User: The target is the arabinose operon regulatory protein from Enterobacterales: MIEACQYVTNHLASEVKIEEVARHVCLSPSRLAHLFREQMGVNLLRWREDQRVIRAKLLLQTTQEPIASVGREVGYDDQLYFSRVFRKRVGVSPSDFRRRNQDAHDSLAAQTAWPLARSAIS

The starting design is a 77-residue minibinder: MSREERRQREEFKRLIEKLKKRYERAKRKGDIRALKEVAQEVIDLSEYMGDRQPEAYRQGQKLAREIKEAIRELRRQ

This is the structural model for those sequences.
């Protein structure tokens, strides 16, 4: 499953088909789906969504890119869909998340790269 | 529904159709082992769709139940 996770993260912003991942790791699609859920605790689509949200949180905290641009960078072409997914997973909209972190951003010079390391863990 | 969700549904449908063909062949042959394998593959693919596309999940679970019923019918013969 490490190789499957690496493939998905290397293509995080792209559409990923289970057949493509399965071919890369030399498994059938059904076998990959089974093993991935068994070993990771969540299915491949949910896991990828989680990685996309982690990356989006980082971009929202460390850049001033428009919300639509953050969404596209992590693989969502539709800003409304991105905002819906983000709110479902994080509990607040991307805009609200960024606004809450604006005060923390202003003091970020006193903090090292901890937000990046913490985001990679979650 | 997003473009990506539509393409995932299309991929799921294509994979399920391949499994349906295997199911129909196994049923005609009375091959219970093959039927069990197809049922498990259908379940695994439906769970892959589960929390993102509940209609596809339900369609796959319905097919799995149909296959299990076919196994029971063959055992009664």
């Amino acid at each position: 499953m490490i190789e499957a996770c690496q493939y998905v993260t290397n293509h995080l912003a792209s559409e990923v088909k289970i057949e493509e991942v399965a071919r890369h790791v030399c498994l059938s699609p059904s076998r990959l789906a089974h093993l991935f859920r068994e070993q990771m605790g969540v299915n491949l689509l949910r896991w990828r969504e989680d990685q996309r949200v982690i990356r989006a949180k980082l971009l929202l905290q460390t850049t001033q890119e428009p919300i639509a641009s953050v969404g596209r960078e992590v693989g969502y072409d539709d800003q409304l869909y991105f905002s819906r997914v983000f709110r479902k997973r994080v509990g607040v909209s991307p805009s609200d998340f960024r606004r809450r972190n604006q005060d923390a951003h202003d003091s970020l010079a006193a903090q090292t790269a901890w937000p990046l390391a913490r985001s990679a863990i979650s | 529904m997003s473009r990506e969700e539509r393409r995932q549904r299309e991929e799921f449908k294509r994979l399920i159709e391949k499994l349906k063909k295997r199911y129909e062949r196994a049923k005609r042959k009375g091959d219970i082992r093959a039927l069990k394998e197809v049922a498990q593959e259908v379940i695994d693919l439906s769970e892959y769709m589960g929390d993102r596309q509940p209609e596809a999940y339900r369609q796959g679970q319905k097919l799995a139940r149909e296959i299990k019923e076919a196994i029971r019918e063959l055992r009664r013969q």

Where does it sit?

Expert: Its first two helices and the loop after them cover a largely helical site. The target offers nonpolar Ile18, Pro29, Leu44 and Leu45, along with charged Glu15, Glu19, Arg48 and Arg52. Every structure and binding outcome here is a computer prediction, not a measurement.

User: In the binder's first helix, Glu11 lies against target Lys17 and hydrogen-bonds to the backbone of Ile18 and Glu19. What does E11W do to binding?

Expert: It greatly weakens predicted binding, leaving no reliable pose. The swap removes a negative charge near target Glu19, but bulky tryptophan probably cannot replace the carboxylate's backbone hydrogen bonds.

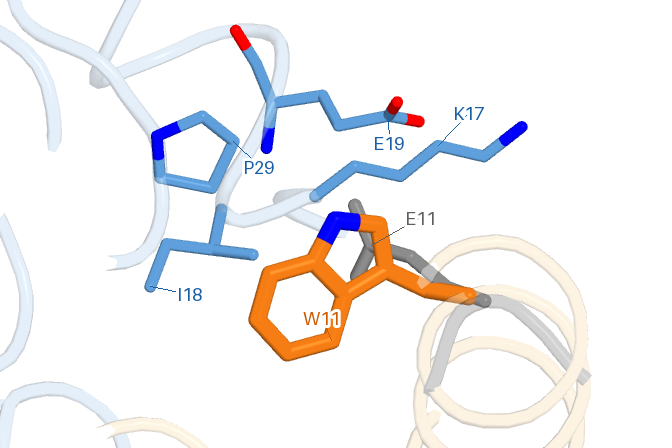
E11W overlaid on the earlier pose, with the old side chain gray, the new one orange, and target Lys17, Ile18, Glu19 and Pro29 blue. Dashes in these pictures mark polar contacts in a single prediction; a bond that most other predictions lack is treated as absent in the text.

User: Binder Glu4, in the same helix, touches target Glu15 and forms salt bridges with Arg48 and Arg52. Is E4D better, worse or the same?

Expert: Worse, by prediction. Asp4 keeps the bridge to target Arg48, loses the one to Arg52 and sits near like-charged Glu15. Binder Tyr48 also loses contact with target Leu44. Aspartate seems too short to reach both arginines.

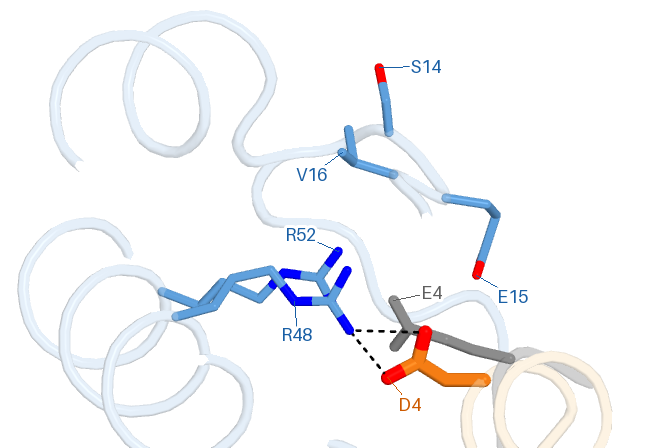
E4D beside target Ser14, Glu15, Val16, Arg48 and Arg52.

User: Gln59 and Gln61, in the binder's third helix, make no steady target contact. Is Q59E with Q61M deleterious?

Expert: No, the pair is predicted to be advantageous and becomes the current lead. Neither new residue steadily touches the target, though binder Glu11 now rests against target Glu19. The effect may be indirect, and neither swap can be credited alone.

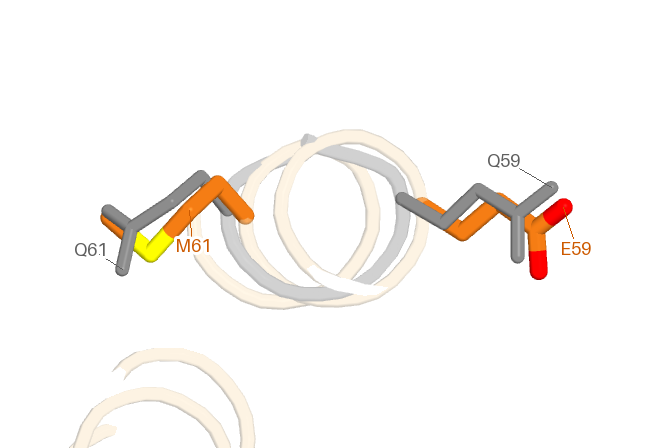
Q59E and Q61M, with no target residue near enough to draw.

User: Binder Ala70, also in the third helix, has no lasting target contact. Is A70V an improvement?

Expert: No, predicted binding is about the same, so the swap is not kept. Valine also stays off the interface, which likely leaves its extra bulk little to affect.

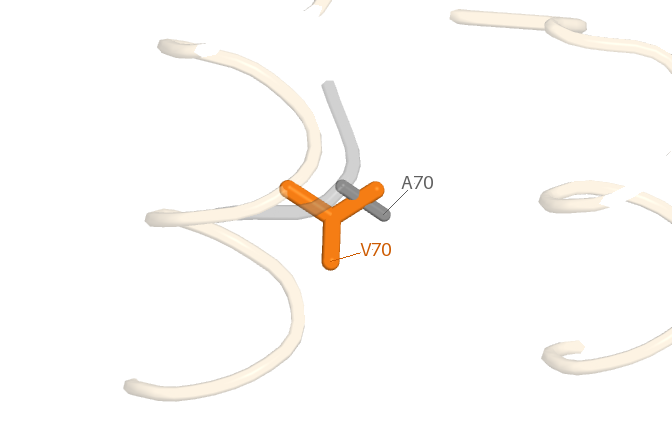
A70V, with no target residue in drawing range.

User: The next step changes binder Glu4, partner of target Arg48 and Arg52, and binder Leu45, which meets target Pro29 and Ser30 from the second helix. What does E4T with L45V do?

Expert: It sharply weakens modelled binding, and no dependable placement emerges. Threonine cannot form salt bridges and valine has less reach than leucine, so either could be responsible.

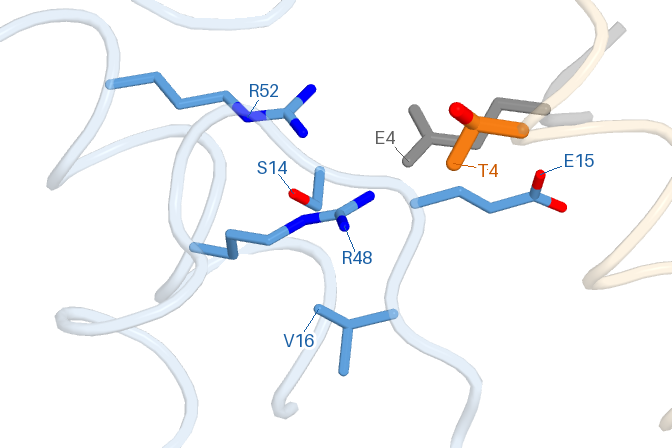
E4T overlaid on the earlier pose, near target Ser14, Glu15, Val16, Arg48 and Arg52.

User: Binder Lys18, in the first helix, only grazes target Glu19, while binder Leu45 contacts target Pro29 and Ser30. How does K18I with L45M compare with the current lead?

Expert: Far worse in the prediction, with no convincing complex. Flexible methionine may fit less snugly than leucine, but losing the lysine could also matter.

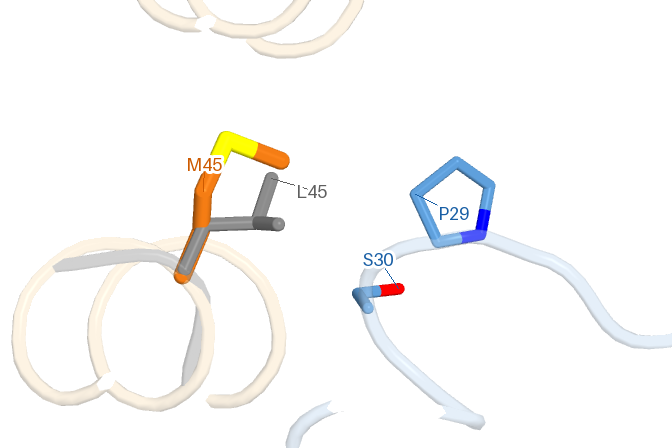
L45M overlaid on the earlier pose, near target Pro29 and Ser30.

User: Binder Glu11 holds the backbone of target Ile18 and Glu19, despite the latter's negative charge. Is E11R deleterious?

Expert: Yes, it is predicted to be severely deleterious, and the pose is uncertain. A positive charge looks attractive here, but arginine cannot accept hydrogen bonds from backbone amides, which probably matters more.

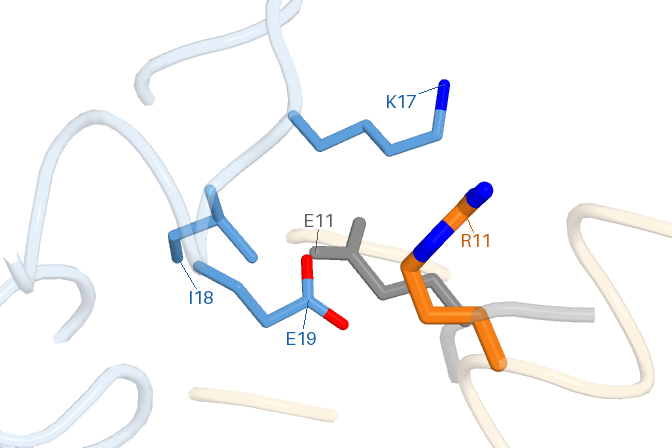
E11R beside target Lys17, Ile18 and Glu19.

User: Does L45F, on its own, improve on the binder leucine's fit against target Pro29 and Ser30?

Expert: No, it is a large computed regression, without a trustworthy pose. Phenylalanine is still hydrophobic, so its broad, rigid ring is likely the wrong shape for this spot.

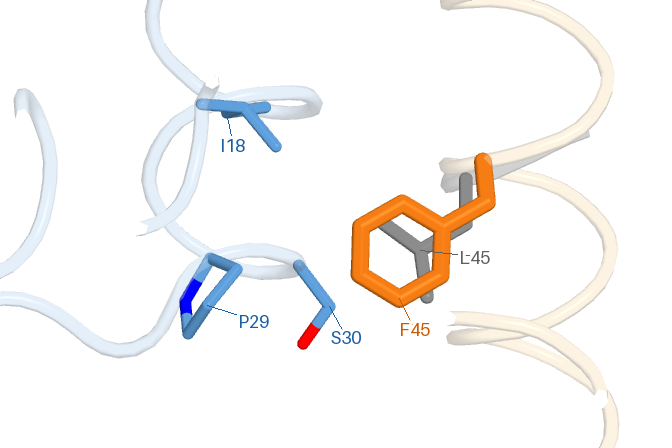
L45F beside target Ile18, Pro29 and Ser30.

User: Binder Glu4 pairs with target Arg48 and Arg52. Asp51, in the binder's loop, hydrogen-bonds to target Asn43 and touches Arg46. What does E4V with D51S do?

Expert: It greatly weakens expected binding, and the binder finds no clear position. Both swaps remove an acid near target arginines, a plausible cost, though this step cannot separate them.

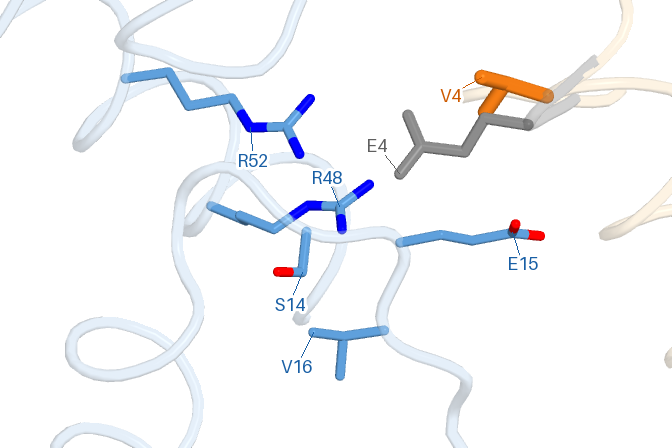
E4V overlaid on the earlier pose, near target Ser14, Glu15, Val16, Arg48 and Arg52.

User: In the current lead, the loop's Arg52 hydrogen-bonds to target Tyr81. Is R52K better, worse or the same?

Expert: About the same, as modelled, so arginine stays. Lysine instead lies against target Glu49 and forms a salt bridge with it, apparently trading one polar contact for another of similar worth.

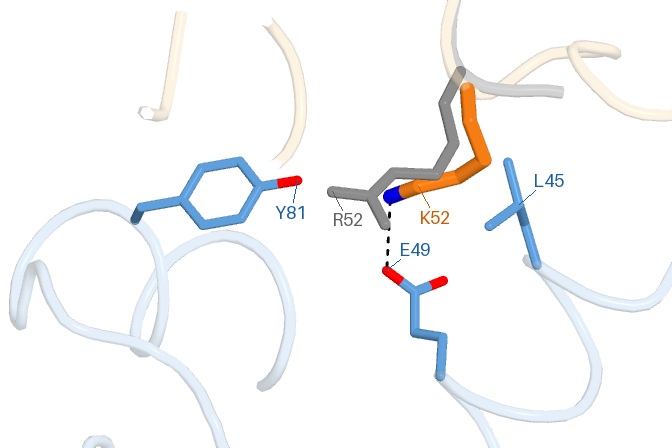
R52K beside target Leu45, Glu49 and Tyr81.

User: Binder Glu11 nestles against target Lys17 and Glu19 while bonding to the backbone there. Is E11T deleterious?

Expert: Yes, strongly so in the prediction, which gives no firm pose. Threonine can hydrogen-bond but is short and uncharged. Together with tryptophan and arginine, it suggests that this position needs glutamate's reach and carboxylate.

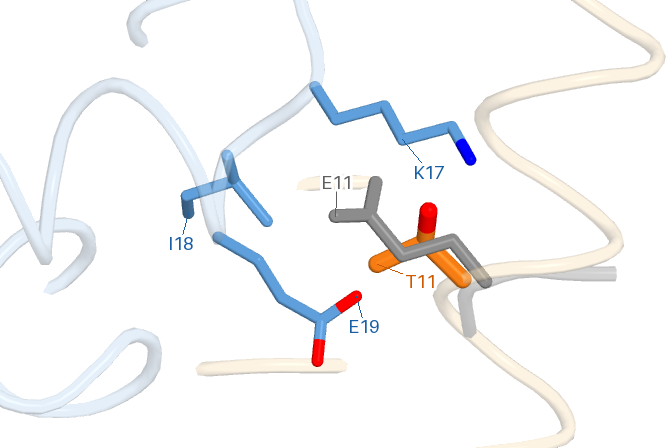
E11T overlaid on the earlier pose, near target Lys17, Ile18 and Glu19.

User: Leu15, in the binder's first helix, rests on target Glu19 and Pro29. Is L15Y an improvement?

Expert: No, it is a major predicted regression, with no credible docking. Tyrosine may be too large for the space leucine fills.

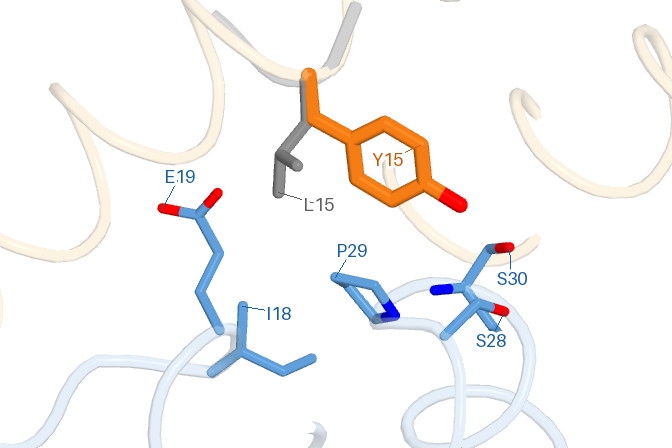
L15Y overlaid on the earlier pose, near target Ile18, Glu19, Ser28, Pro29 and Ser30.

User: Binder Arg52 still has its hydrogen bond to target Tyr81. What does R52L do to binding?

Expert: It strengthens predicted binding and joins Q59E and Q61M in the current lead. Leu52 gives up that bond and settles against target Leu45 and Arg46. Covering nonpolar surface there probably pays more than the polar contacts of arginine or lysine.

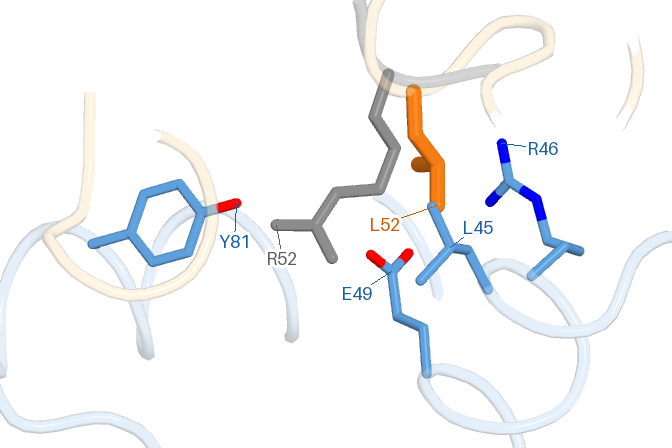
R52L beside target Leu45, Arg46, Glu49 and Tyr81.

User: In the binder's first helix, Arg7 lies along target Glu15 in a salt bridge, and Lys18 brushes target Glu19. Is R7K with K18F better, worse or the same?

Expert: Far worse, as computed, and no pose is secure. Lysine may not reproduce arginine's pairing geometry, or phenylalanine may suit the acidic neighborhood poorly. Neither swap is isolated here.

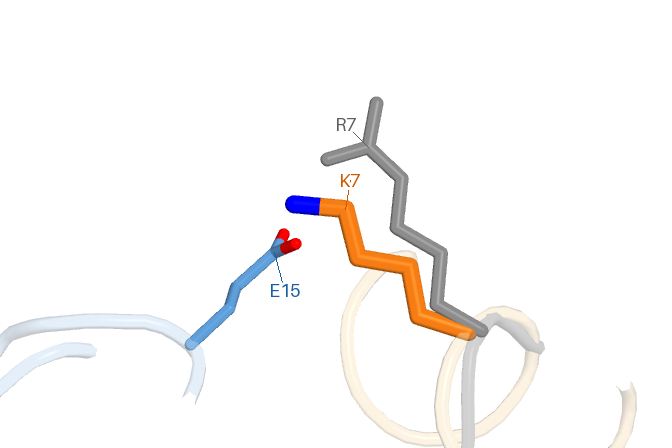
R7K overlaid on the earlier pose, near target Glu15.

User: Binder Asp51 now forms a salt bridge with target Arg46. Is D51S alone deleterious?

Expert: Yes, predicted binding falls steeply, leaving the placement unresolved. Losing the charge pair is the likely cause. This also means the earlier double swap's loss cannot be pinned on E4V.

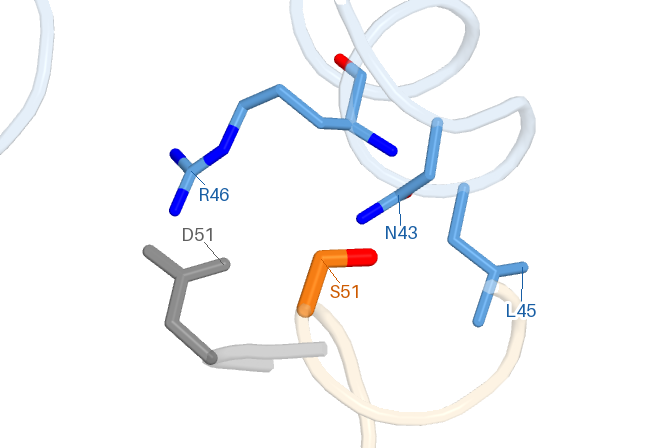
D51S overlaid on the earlier pose, near target Asn43, Leu45 and Arg46.

User: Glu41, in the binder's second helix, leans on target Ser30. Does E41T represent an improvement?

Expert: No, it is a large modelled regression, with no reliable arrangement. That modest contact hardly explains the drop, though threonine's branching near the backbone might unsettle the helix.

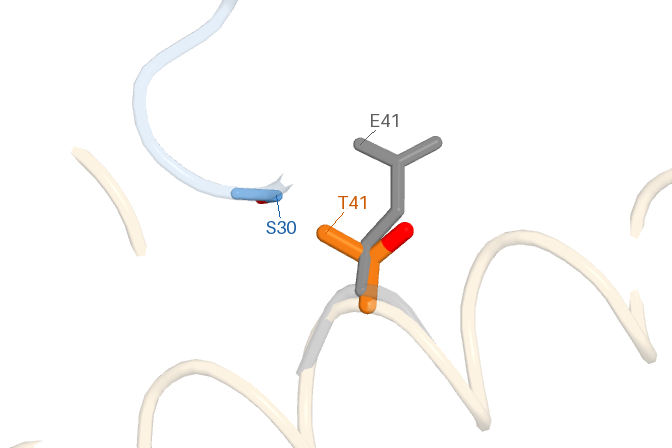
E41T overlaid on the earlier pose, near target Ser30.

User: Further along that helix, binder Tyr48 presses against target Ile18, Leu44 and Leu45. What does Y48G do?

Expert: It weakens predicted binding greatly. Gly48 only skims target Asn43 and Leu45, and a new contact between binder Glu11 and target Ile18 does not compensate. Removing the ring probably uncovers the hydrophobic patch, and glycine may loosen the helix.

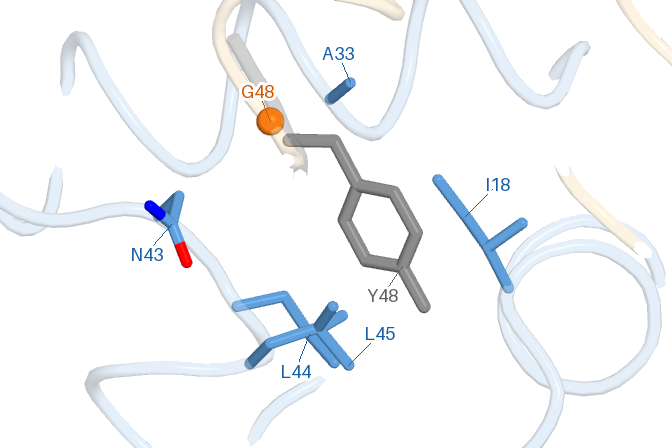
Y48G beside target Ile18, Ala33, Asn43, Leu44 and Leu45.

User: At that same binder tyrosine, over target Ile18, Leu44 and Leu45, is Y48F better, worse or the same as the current lead?

Expert: Far worse, by prediction. Phe48 keeps those contacts and adds target Ala33, while binder Glu11 again gains target Ile18. The hydroxyl appears to matter, but the contacts do not show why.

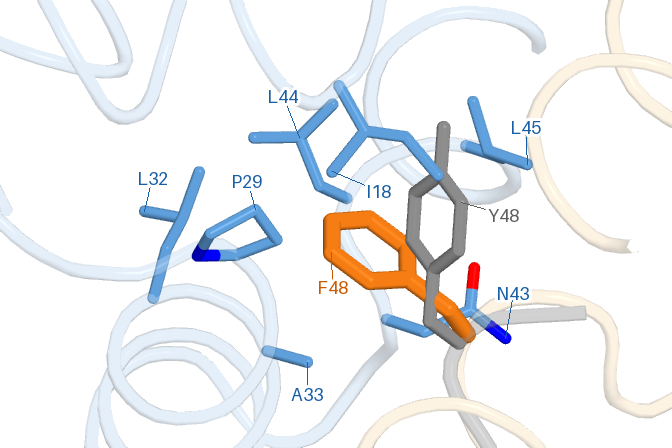
Y48F beside target Ile18, Pro29, Leu32, Ala33, Asn43, Leu44 and Leu45.

User: Binder Ile43, in the second helix, has no stable target contact, while binder Leu52 touches target Leu45 and Arg46. Is I43V with L52P deleterious?

Expert: Yes, it is predicted to be highly deleterious. Val43 stays off the interface, and Pro52 retains only target Leu45. Binder Asp51 gains salt bridges to target Lys88 and Arg89, hinting that proline redirects the loop, although I43V may share the blame.

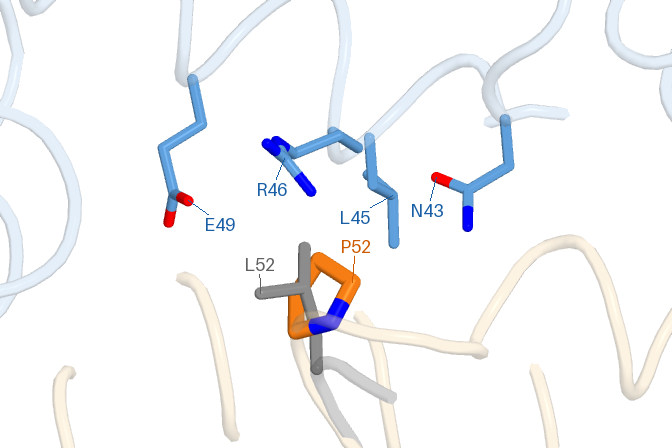
L52P beside target Asn43, Leu45, Arg46 and Glu49.

User: Which design comes out best overall?

Expert: The one carrying Q59E, Q61M and R52L, which has a confidently modelled interface and far better predicted binding than the start: MSREERRQREEFKRLIEKLKKRYERAKRKGDIRALKEVAQEVIDLSEYMGDLQPEAYREGMKLAREIKEAIRELRRQ

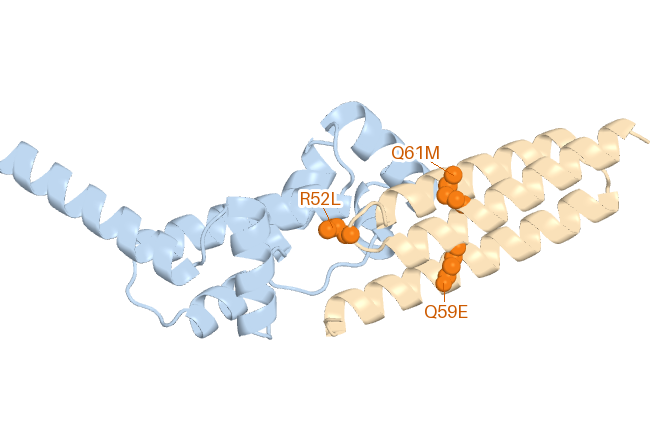
The whole final complex, with the target pale blue, the binder pale orange and side chains that differ from the start as orange spheres.

User: What does this target want from a binder?

Expert: The predictions favor well-placed acids on the binder: Glu4 long enough to reach target Arg48 and Arg52, Glu11 for the backbone of target Ile18 and Glu19, and Asp51 for target Arg46.

They also favor closely fitted packing: binder Leu15 and Leu45 around target Pro29, binder Glu41 on target Ser30, and binder Tyr48, hydroxyl included, over target Ile18, Leu44 and Leu45. At binder position 52, leucine against target Leu45 and Arg46 is preferred to a positive side chain.

They argue against shortening or neutralizing those acids, putting aromatic rings at binder positions 15 or 45, and trimming the tyrosine. Evidence from paired swaps is less certain, but it favors keeping binder Arg7 and Lys18, carrying Glu59 with Met61, and avoiding proline at position 52.